Q: The target is a STAS domain-containing protein from Pseudomonadota, with this sequence: MSFHTQVWVYPFDGEPLNVAGSRDRIVSFIDEHALSHDVLKHLTEACQSALPTSTLFYLDSWSIIALFTKLAQCLPNASFAVKGAGEEPRDIWSREYENGAVTFEAGPFQD

The starting nanobody, numbered sequentially along its chain, is: EVQLVESGGGLVQPGGSLTLSCAASGFTSSIDDMAWYRQAPGKKRELVAYIYPSGRAKYMDSVKGRFTISRDNAKNSVYLQMNSLRAEDTAVYYCAKEVFDFSGETFSIVDYWGQGTLVTVSS

In silico complex, binder last:
């Protein structure tokens, strides 16, 4: 079964998120959760611009939220928002992060 | 169908204050970003203030310190408090909301716009 989730990343400080500087910790997270290594490529694409762009992940919303929560922990000086939309109308969500922690969360609204 | 209705515009003297309100109705969510834009005659529409679901806001430079955007997620509403108004703030002010669109085979974010409310700052 494949899952498709469109993800938007909004850096608050006008700078891309430094995924490369967190590579080893992100790869360890990916391995620990048995995720495809394509996830690192998609995360890098989602985070490489200072402007909001969208990237399609082949991953469910909860796994993507966990990934970005881990990224925030790796980047305690970054402030950013992430939005996602899965395959169902109620599979929409938003997270905001500051100081390595989630500061706002809503959704997914399924179940 | 999302609908946005602005109110609160009018005529005000320089240095005066106004509060704009915008109520969203229809199929809407508390995770949508909201914003106020304005357009003066003969000029491009420009972003005035932007607000995230948390209430985190950003402003164009010329209104910082004078305008405050806020939102009430329970009422699906956004507000713009405008203080120390100047002649250059004269414009039609538009409320905008970024909403997820599931009508196609791809997921997207689309903007919905209100009808606009006129603010005139004149002696």

A: Every structure and binding outcome here is predicted by computation, and none is measured.

Q: The first step pairs I31W with D33Y in the binder's CDR1. What happens?

A: Ile31 rests against target Ile92, Trp93, Ser94 and Phe109 and makes a backbone hydrogen bond to target Lys83, with which Asp33 forms a salt bridge. Predicted binding is reduced, so the start remains the reference, the best design so far. No reliable pose emerges. Two large rings may crowd the site, but neither can be blamed alone.

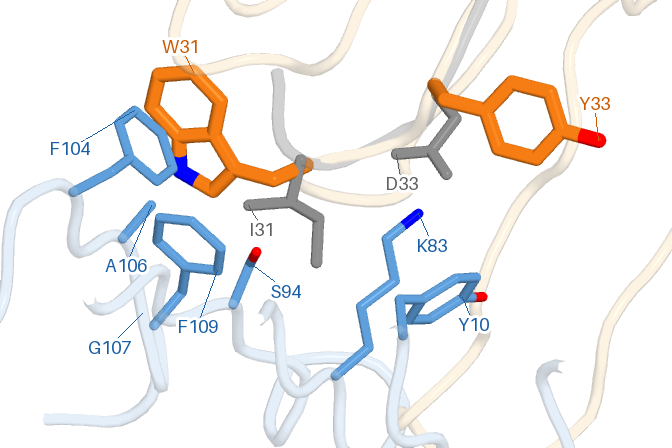
I31W and D33Y are overlaid on the reference pose near target Lys83, Ser94 and Phe109, with old side chains gray, new ones orange and target residues blue. Each close-up shows one of several predicted models, with close polar atoms joined by dashes; the text counts only contacts that most of the models share.

Q: What about I31T by itself?

A: This alters the side chain lying against target Ile92, Trp93 and Phe109, and it reduces predicted binding. The binder cannot be placed with confidence. Threonine keeps isoleucine's branching but is smaller and more polar, probably a poorer match for this greasy patch.

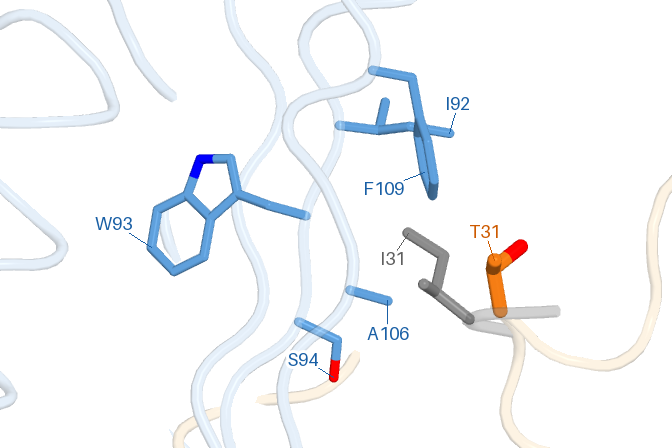
I31T is overlaid on the reference pose beside target Ile92, Trp93 and Phe109.

Q: How does S54I in CDR2 fare?

A: Ser54 hydrogen-bonds to target Glu96 through both backbone and side chain, and touches target Phe104. With isoleucine, predicted binding is reduced and the pose is uncertain. The likely cost is trading a hydroxyl for hydrocarbon next to a carboxylate.

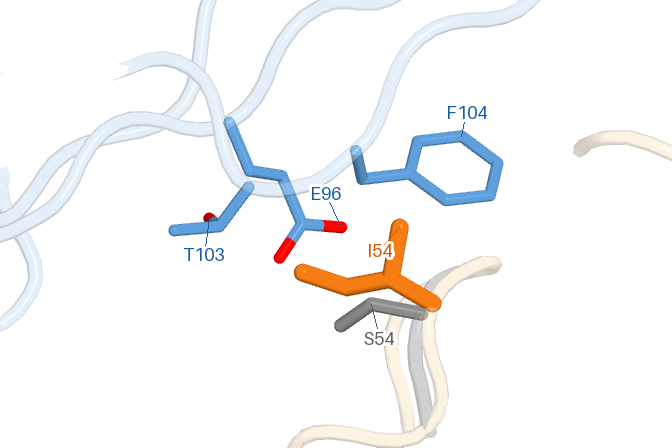
S54I is shown on the reference pose with target Glu96 and Phe104.

Q: And D33W?

A: The mutation removes the binder's salt bridge to target Lys83. Predicted binding is reduced, with no dependable pose to inspect. Tryptophan may be too bulky for this polar spot.

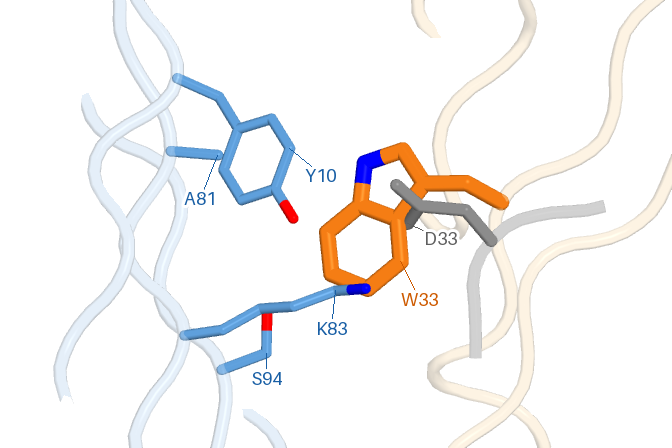
D33W is shown with target Tyr10, Ala81 and Lys83.

Q: Back at binder position 31, what does I31N do?

A: It replaces the isoleucine nestled against target Ile92, Trp93, Ser94 and Phe109. The result is reduced predicted binding and no trustworthy placement. Taken with threonine, this suggests the patch prefers a nonpolar partner.

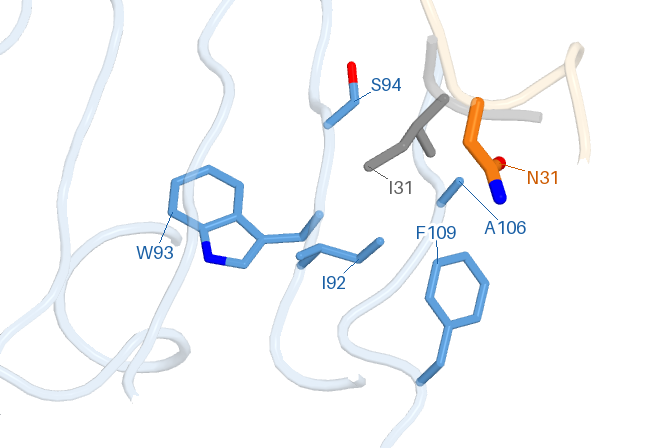
I31N is laid onto the reference pose near target Ile92, Trp93 and Phe109.

Q: What comes of Y52N?

A: Tyr52 in CDR2 leans on target Tyr10 and Phe12. Asparagine reduces predicted binding. Its contacts cannot be read reliably, but a short amide presumably cannot replace a ring in this aromatic cluster.

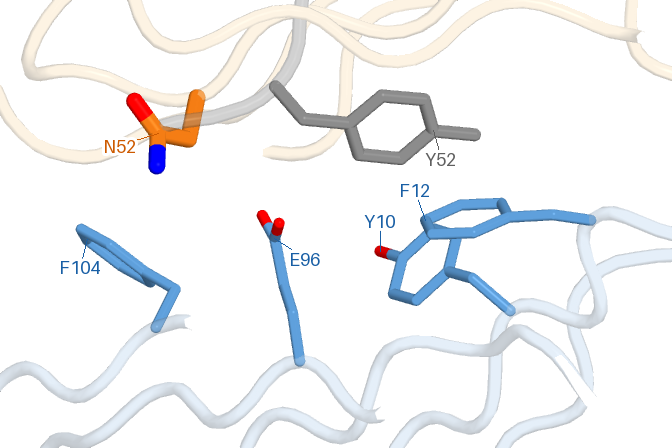
Y52N is shown with target Tyr10, Phe12 and Glu96.

Q: And Y52S?

A: The same tyrosine contacts with target Tyr10 and Phe12 are at stake. Predicted binding is again reduced, and the pose is unresolved. Serine has a hydroxyl too, so the missing feature is probably the ring's surface and reach.

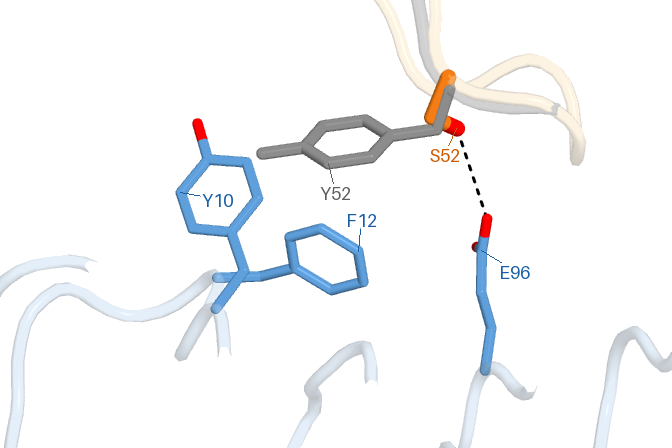
Y52S appears beside target Tyr10, Phe12 and Glu96.

Q: What does D33N do?

A: It turns the carboxylate paired with target Lys83 into a neutral amide. Predicted binding is greatly improved, and this becomes the reference. Asn33 hydrogen-bonds to that lysine, and binder Tyr52 gains contact with target Ala81. A salt bridge is not automatically better than a hydrogen bond: burying a charge costs more than burying an amide, which may explain the gain. Unlike tryptophan, asparagine also preserves the original size.

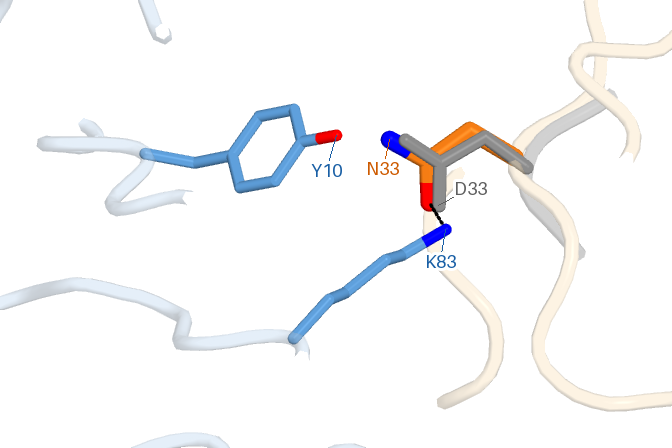
D33N is shown with target Tyr10 and Lys83.

Q: The next step combines E105G and F107W in CDR3. How does it compare?

A: Glu105 has no consistent target contact, while Phe107 lies against target Gln6, Ala85 and Gly86. The pair improves predicted binding, and both mutations enter the reference. Gly105 likewise lacks a steady contact. Trp107 touches target Gln6, Ala85, Pro89 and Ile92, bonds through its backbone to that glutamine, and hydrogen-bonds to the backbone of target Gly86. Binder Thr106 also gains a hydrogen bond to target Gln6. These contacts may help, but glycine could also let the loop settle differently, so the credit cannot be divided.

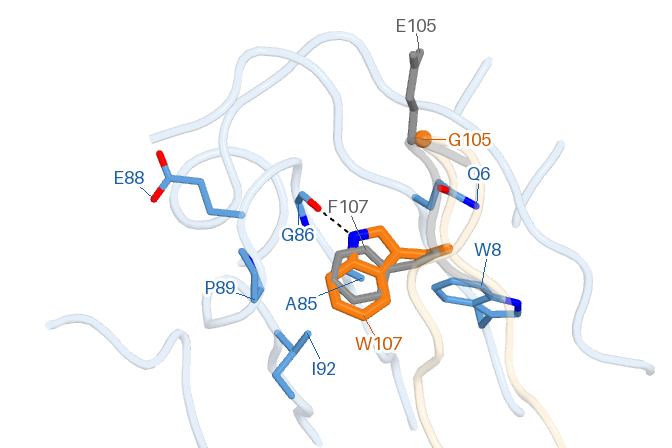
F107W and E105G are shown with target Gln6, Ala85, Gly86, Pro89 and Ile92.

Q: What about P53W?

A: Binder Pro53 sits against target Phe104. Predicted binding is sharply reduced. Trp53 still reaches that ring, but binder Ser54 loses its backbone bond to target Glu96, and binder Trp107 its packing against target Gln6. The compact, rigid proline probably holds CDR2 in a shape that presents its neighbor well.

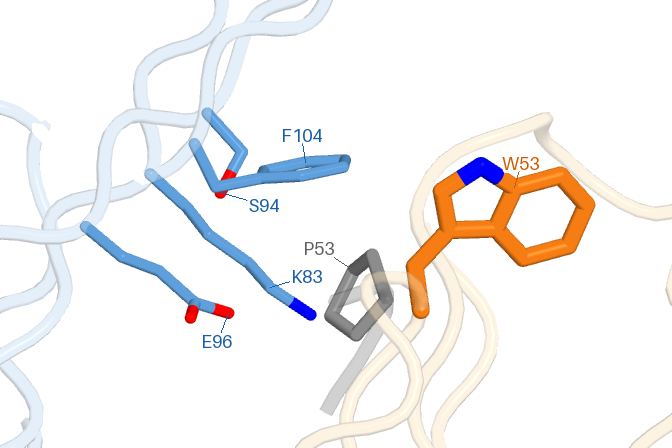
P53W is shown with target Glu96 and Phe104.

Q: How does I109W turn out?

A: Ile109 in CDR3 contacts target Trp8. Tryptophan here leaves predicted binding much reduced. That contact survives, but binder Thr106 and Trp107 lose their hydrogen bonds to target Gln6, and Trp107 no longer packs there. The extra bulk seems to displace the nearby loop.

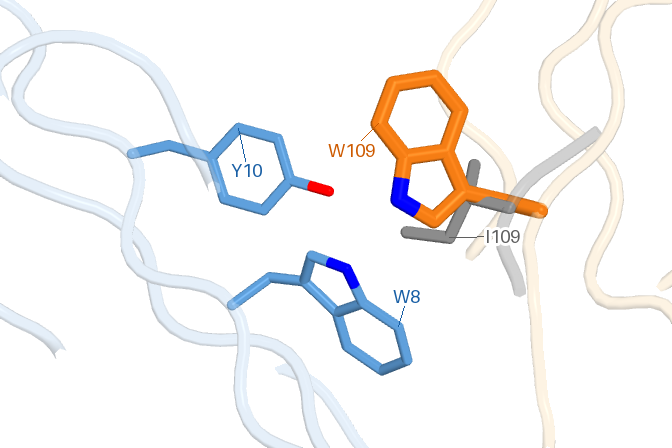
I109W appears beside target Trp8 and Tyr10.

Q: And Y50F?

A: Binder Tyr50 only grazes target Tyr10. Removing its hydroxyl reduces predicted binding. Phe50 makes no lasting target contact, and so small a difference does not really explain the result.

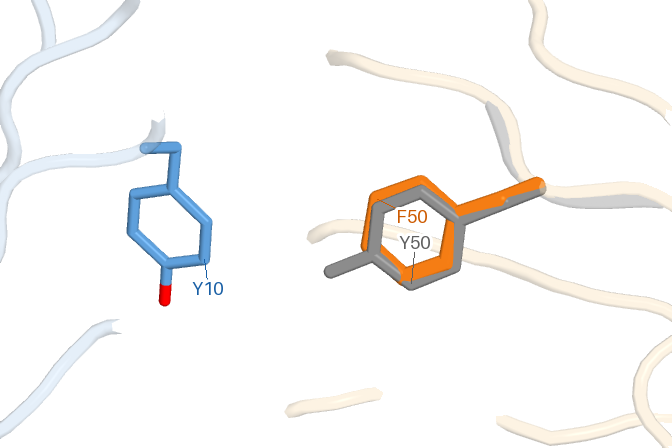
Y50F is shown with target Tyr10.

Q: What happens with T106V?

A: Binder Thr106 hydrogen-bonds to target Gln6. Predicted binding is essentially unchanged, and the reference keeps threonine. Valine has a similar shape but merely brushes the glutamine, suggesting that this hydrogen bond contributes little.

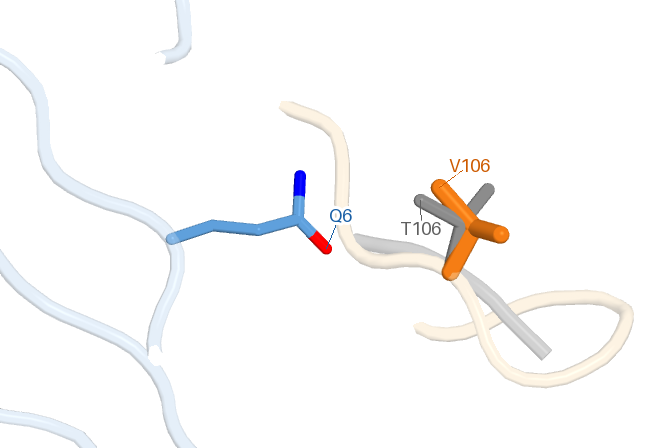
T106V is shown with target Gln6.

Q: What does W107Q do?

A: Binder Trp107 covers target Gln6, Ala85, Pro89 and Ile92, with hydrogen bonds to target Gln6 and Gly86. Glutamine improves predicted binding and is carried into the reference. Gln107 hydrogen-bonds to the target backbone at His4, Ala85 and Gly86, and fits against the latter two. Binder Phe102 meanwhile gains packing against target Ala85, Glu88 and Pro89. The slimmer amide plausibly satisfies exposed backbone groups while leaving the phenylalanine room to settle.

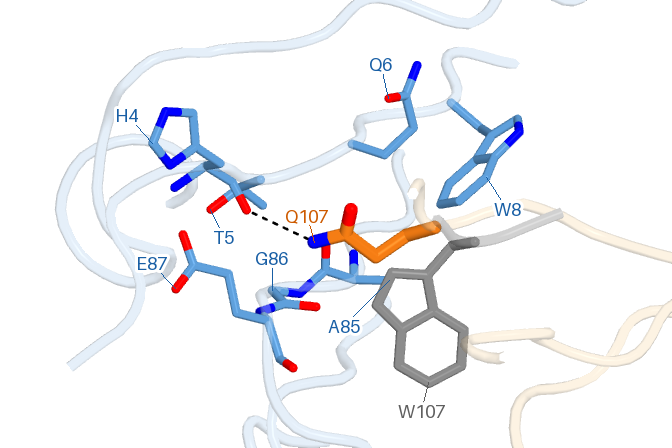
W107Q is shown with target His4, Gln6, Ala85 and Gly86.

Q: How do Q107I and I109L fare together?

A: Gln107 holds the target backbone at His4, Ala85 and Gly86, and Ile109 meets target Trp8. Predicted binding is reduced. Ile107 touches only target Ala85, while Leu109 keeps the tryptophan contact. The lost hydrogen bonds are a likely cause, though the leucine may contribute.

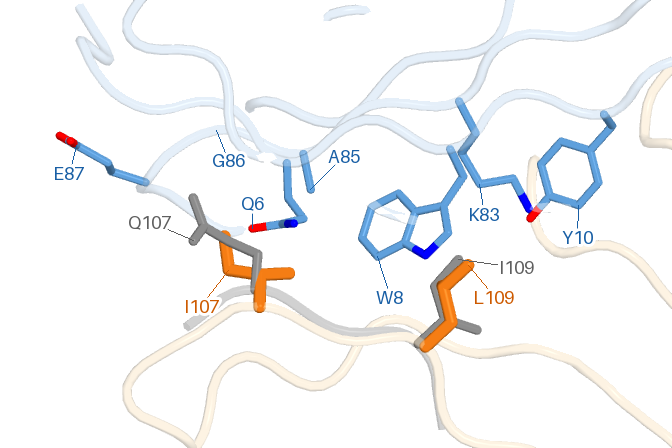
Q107I and I109L are shown with target Trp8, Ala85 and Gly86.

Q: What about S54T with F100T?

A: Ser54 bonds to target Glu96 and touches target Phe104, while Phe100 lies among target Trp8, Lys83, Ala85 and Ile92. Predicted binding is greatly reduced, and the binder adopts a different pose. Thr54 has no stable contact, and Thr100 just skims target Trp8 and Ala85. An added methyl at 54, a missing ring at 100, or both could be responsible.

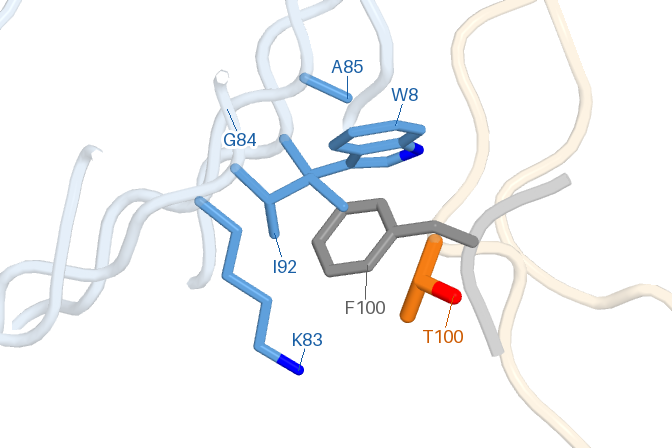
F100T is shown with target Trp8, Lys83, Ala85 and Ile92.

Q: What is the effect of Y52L?

A: In the reference, Tyr52 touches target Tyr10, Phe12 and Ala81. Leucine strongly reduces predicted binding. It contacts target Phe12 and Glu96, while binder Asn33 and Tyr50 pick up target Tyr10, and binder Arg56 hydrogen-bonds to target Ser79. Those additions do not compensate. As with asparagine and serine, the aromatic ring appears to be what is missed.

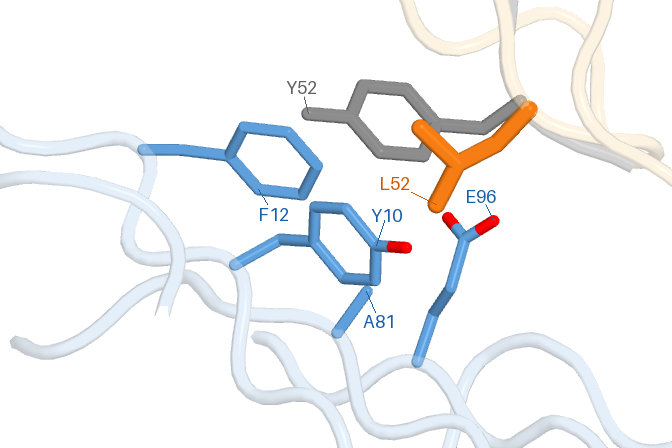
Y52L appears with target Tyr10, Phe12, Ala81 and Glu96.

Q: And R56E?

A: Binder Arg56 lies against target Phe12 and forms a salt bridge with target Glu98. Predicted binding is heavily reduced, and no convincing pose remains. Reversing the charge probably turns attraction into repulsion.

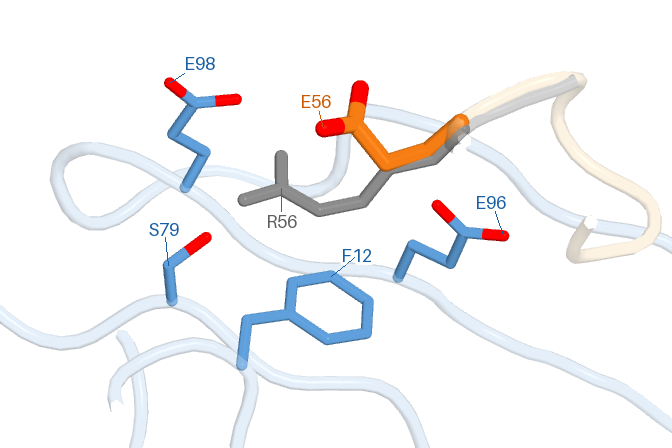
R56E is overlaid on the reference pose near target Phe12, Glu96 and Glu98.

Q: How does Q107L with I109L compare?

A: Again, Gln107 supplies bonds to the target backbone at His4, Ala85 and Gly86, and Ile109 touches target Trp8. This step reduces predicted binding by a wide margin. Leu107 contacts target Gln6, Trp8 and Ala85, and Leu109 stays on that tryptophan. The binder's own Glu98 gains a hydrogen bond to target Tyr10 and a salt bridge to target Lys83, but binder Phe102 loses target Ala85. Nonpolar contact seems a poor substitute for glutamine's bonds, although neither mutation is isolated.

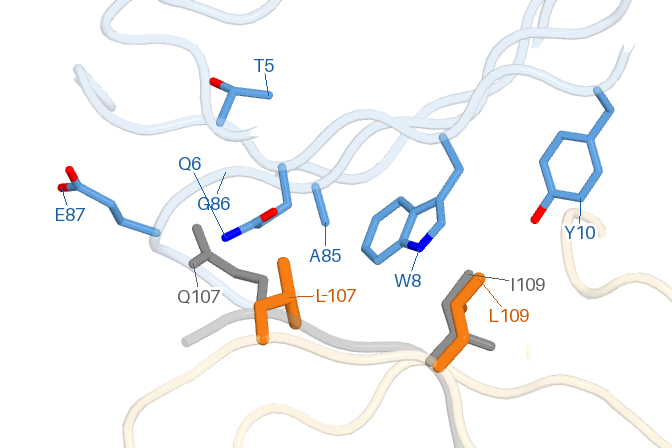
Q107L and I109L are shown with target Gln6, Trp8, Tyr10 and Ala85.

Q: Which design is best overall?

A: It carries D33N, E105G and F107Q relative to the start, with greatly improved predicted binding and a confidently modelled interface. Its sequence is: EVQLVESGGGLVQPGGSLTLSCAASGFTSSIDNMAWYRQAPGKKRELVAYIYPSGRAKYMDSVKGRFTISRDNAKNSVYLQMNSLRAEDTAVYYCAKEVFDFSGGTQSIVDYWGQGTLVTVSS

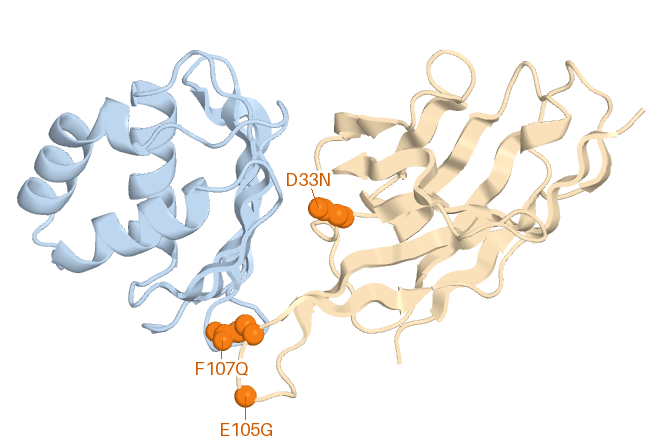
The whole final complex is shown with the target pale blue, the binder pale orange and side chains that differ from the start as orange spheres.

Q: What does this target want from a binder?

A: The predictions favor well-fitted nonpolar contacts together with neutral hydrogen-bonding groups. In CDR1, that means Ile31 against the target's Ile92, Trp93 and Phe109, and a small amide, Asn33, facing target Lys83. In CDR2, they favor aromatic Tyr52 beside target Tyr10 and Phe12, compact Pro53 on target Phe104, the small hydroxyl of Ser54 at target Glu96, and positive Arg56 opposite target Glu98. Binder Tyr50 is preferred to phenylalanine for unclear reasons.

In CDR3, they favor Gln107 bonding to the target backbone and moderately sized Ile109 on target Trp8. The rings of binder Phe100 and Phe102 cover the surface around target Ala85 and Ile92, though neither is mutated alone. Binder position 106 tolerates valine.

The predictions argue against tryptophan at binder positions 33, 53 and 109, small polar residues at 31, losing the ring at 52, isoleucine at 54 and a negative charge at 56. Aliphatic replacements at 107 also fare poorly, at least alongside I109L.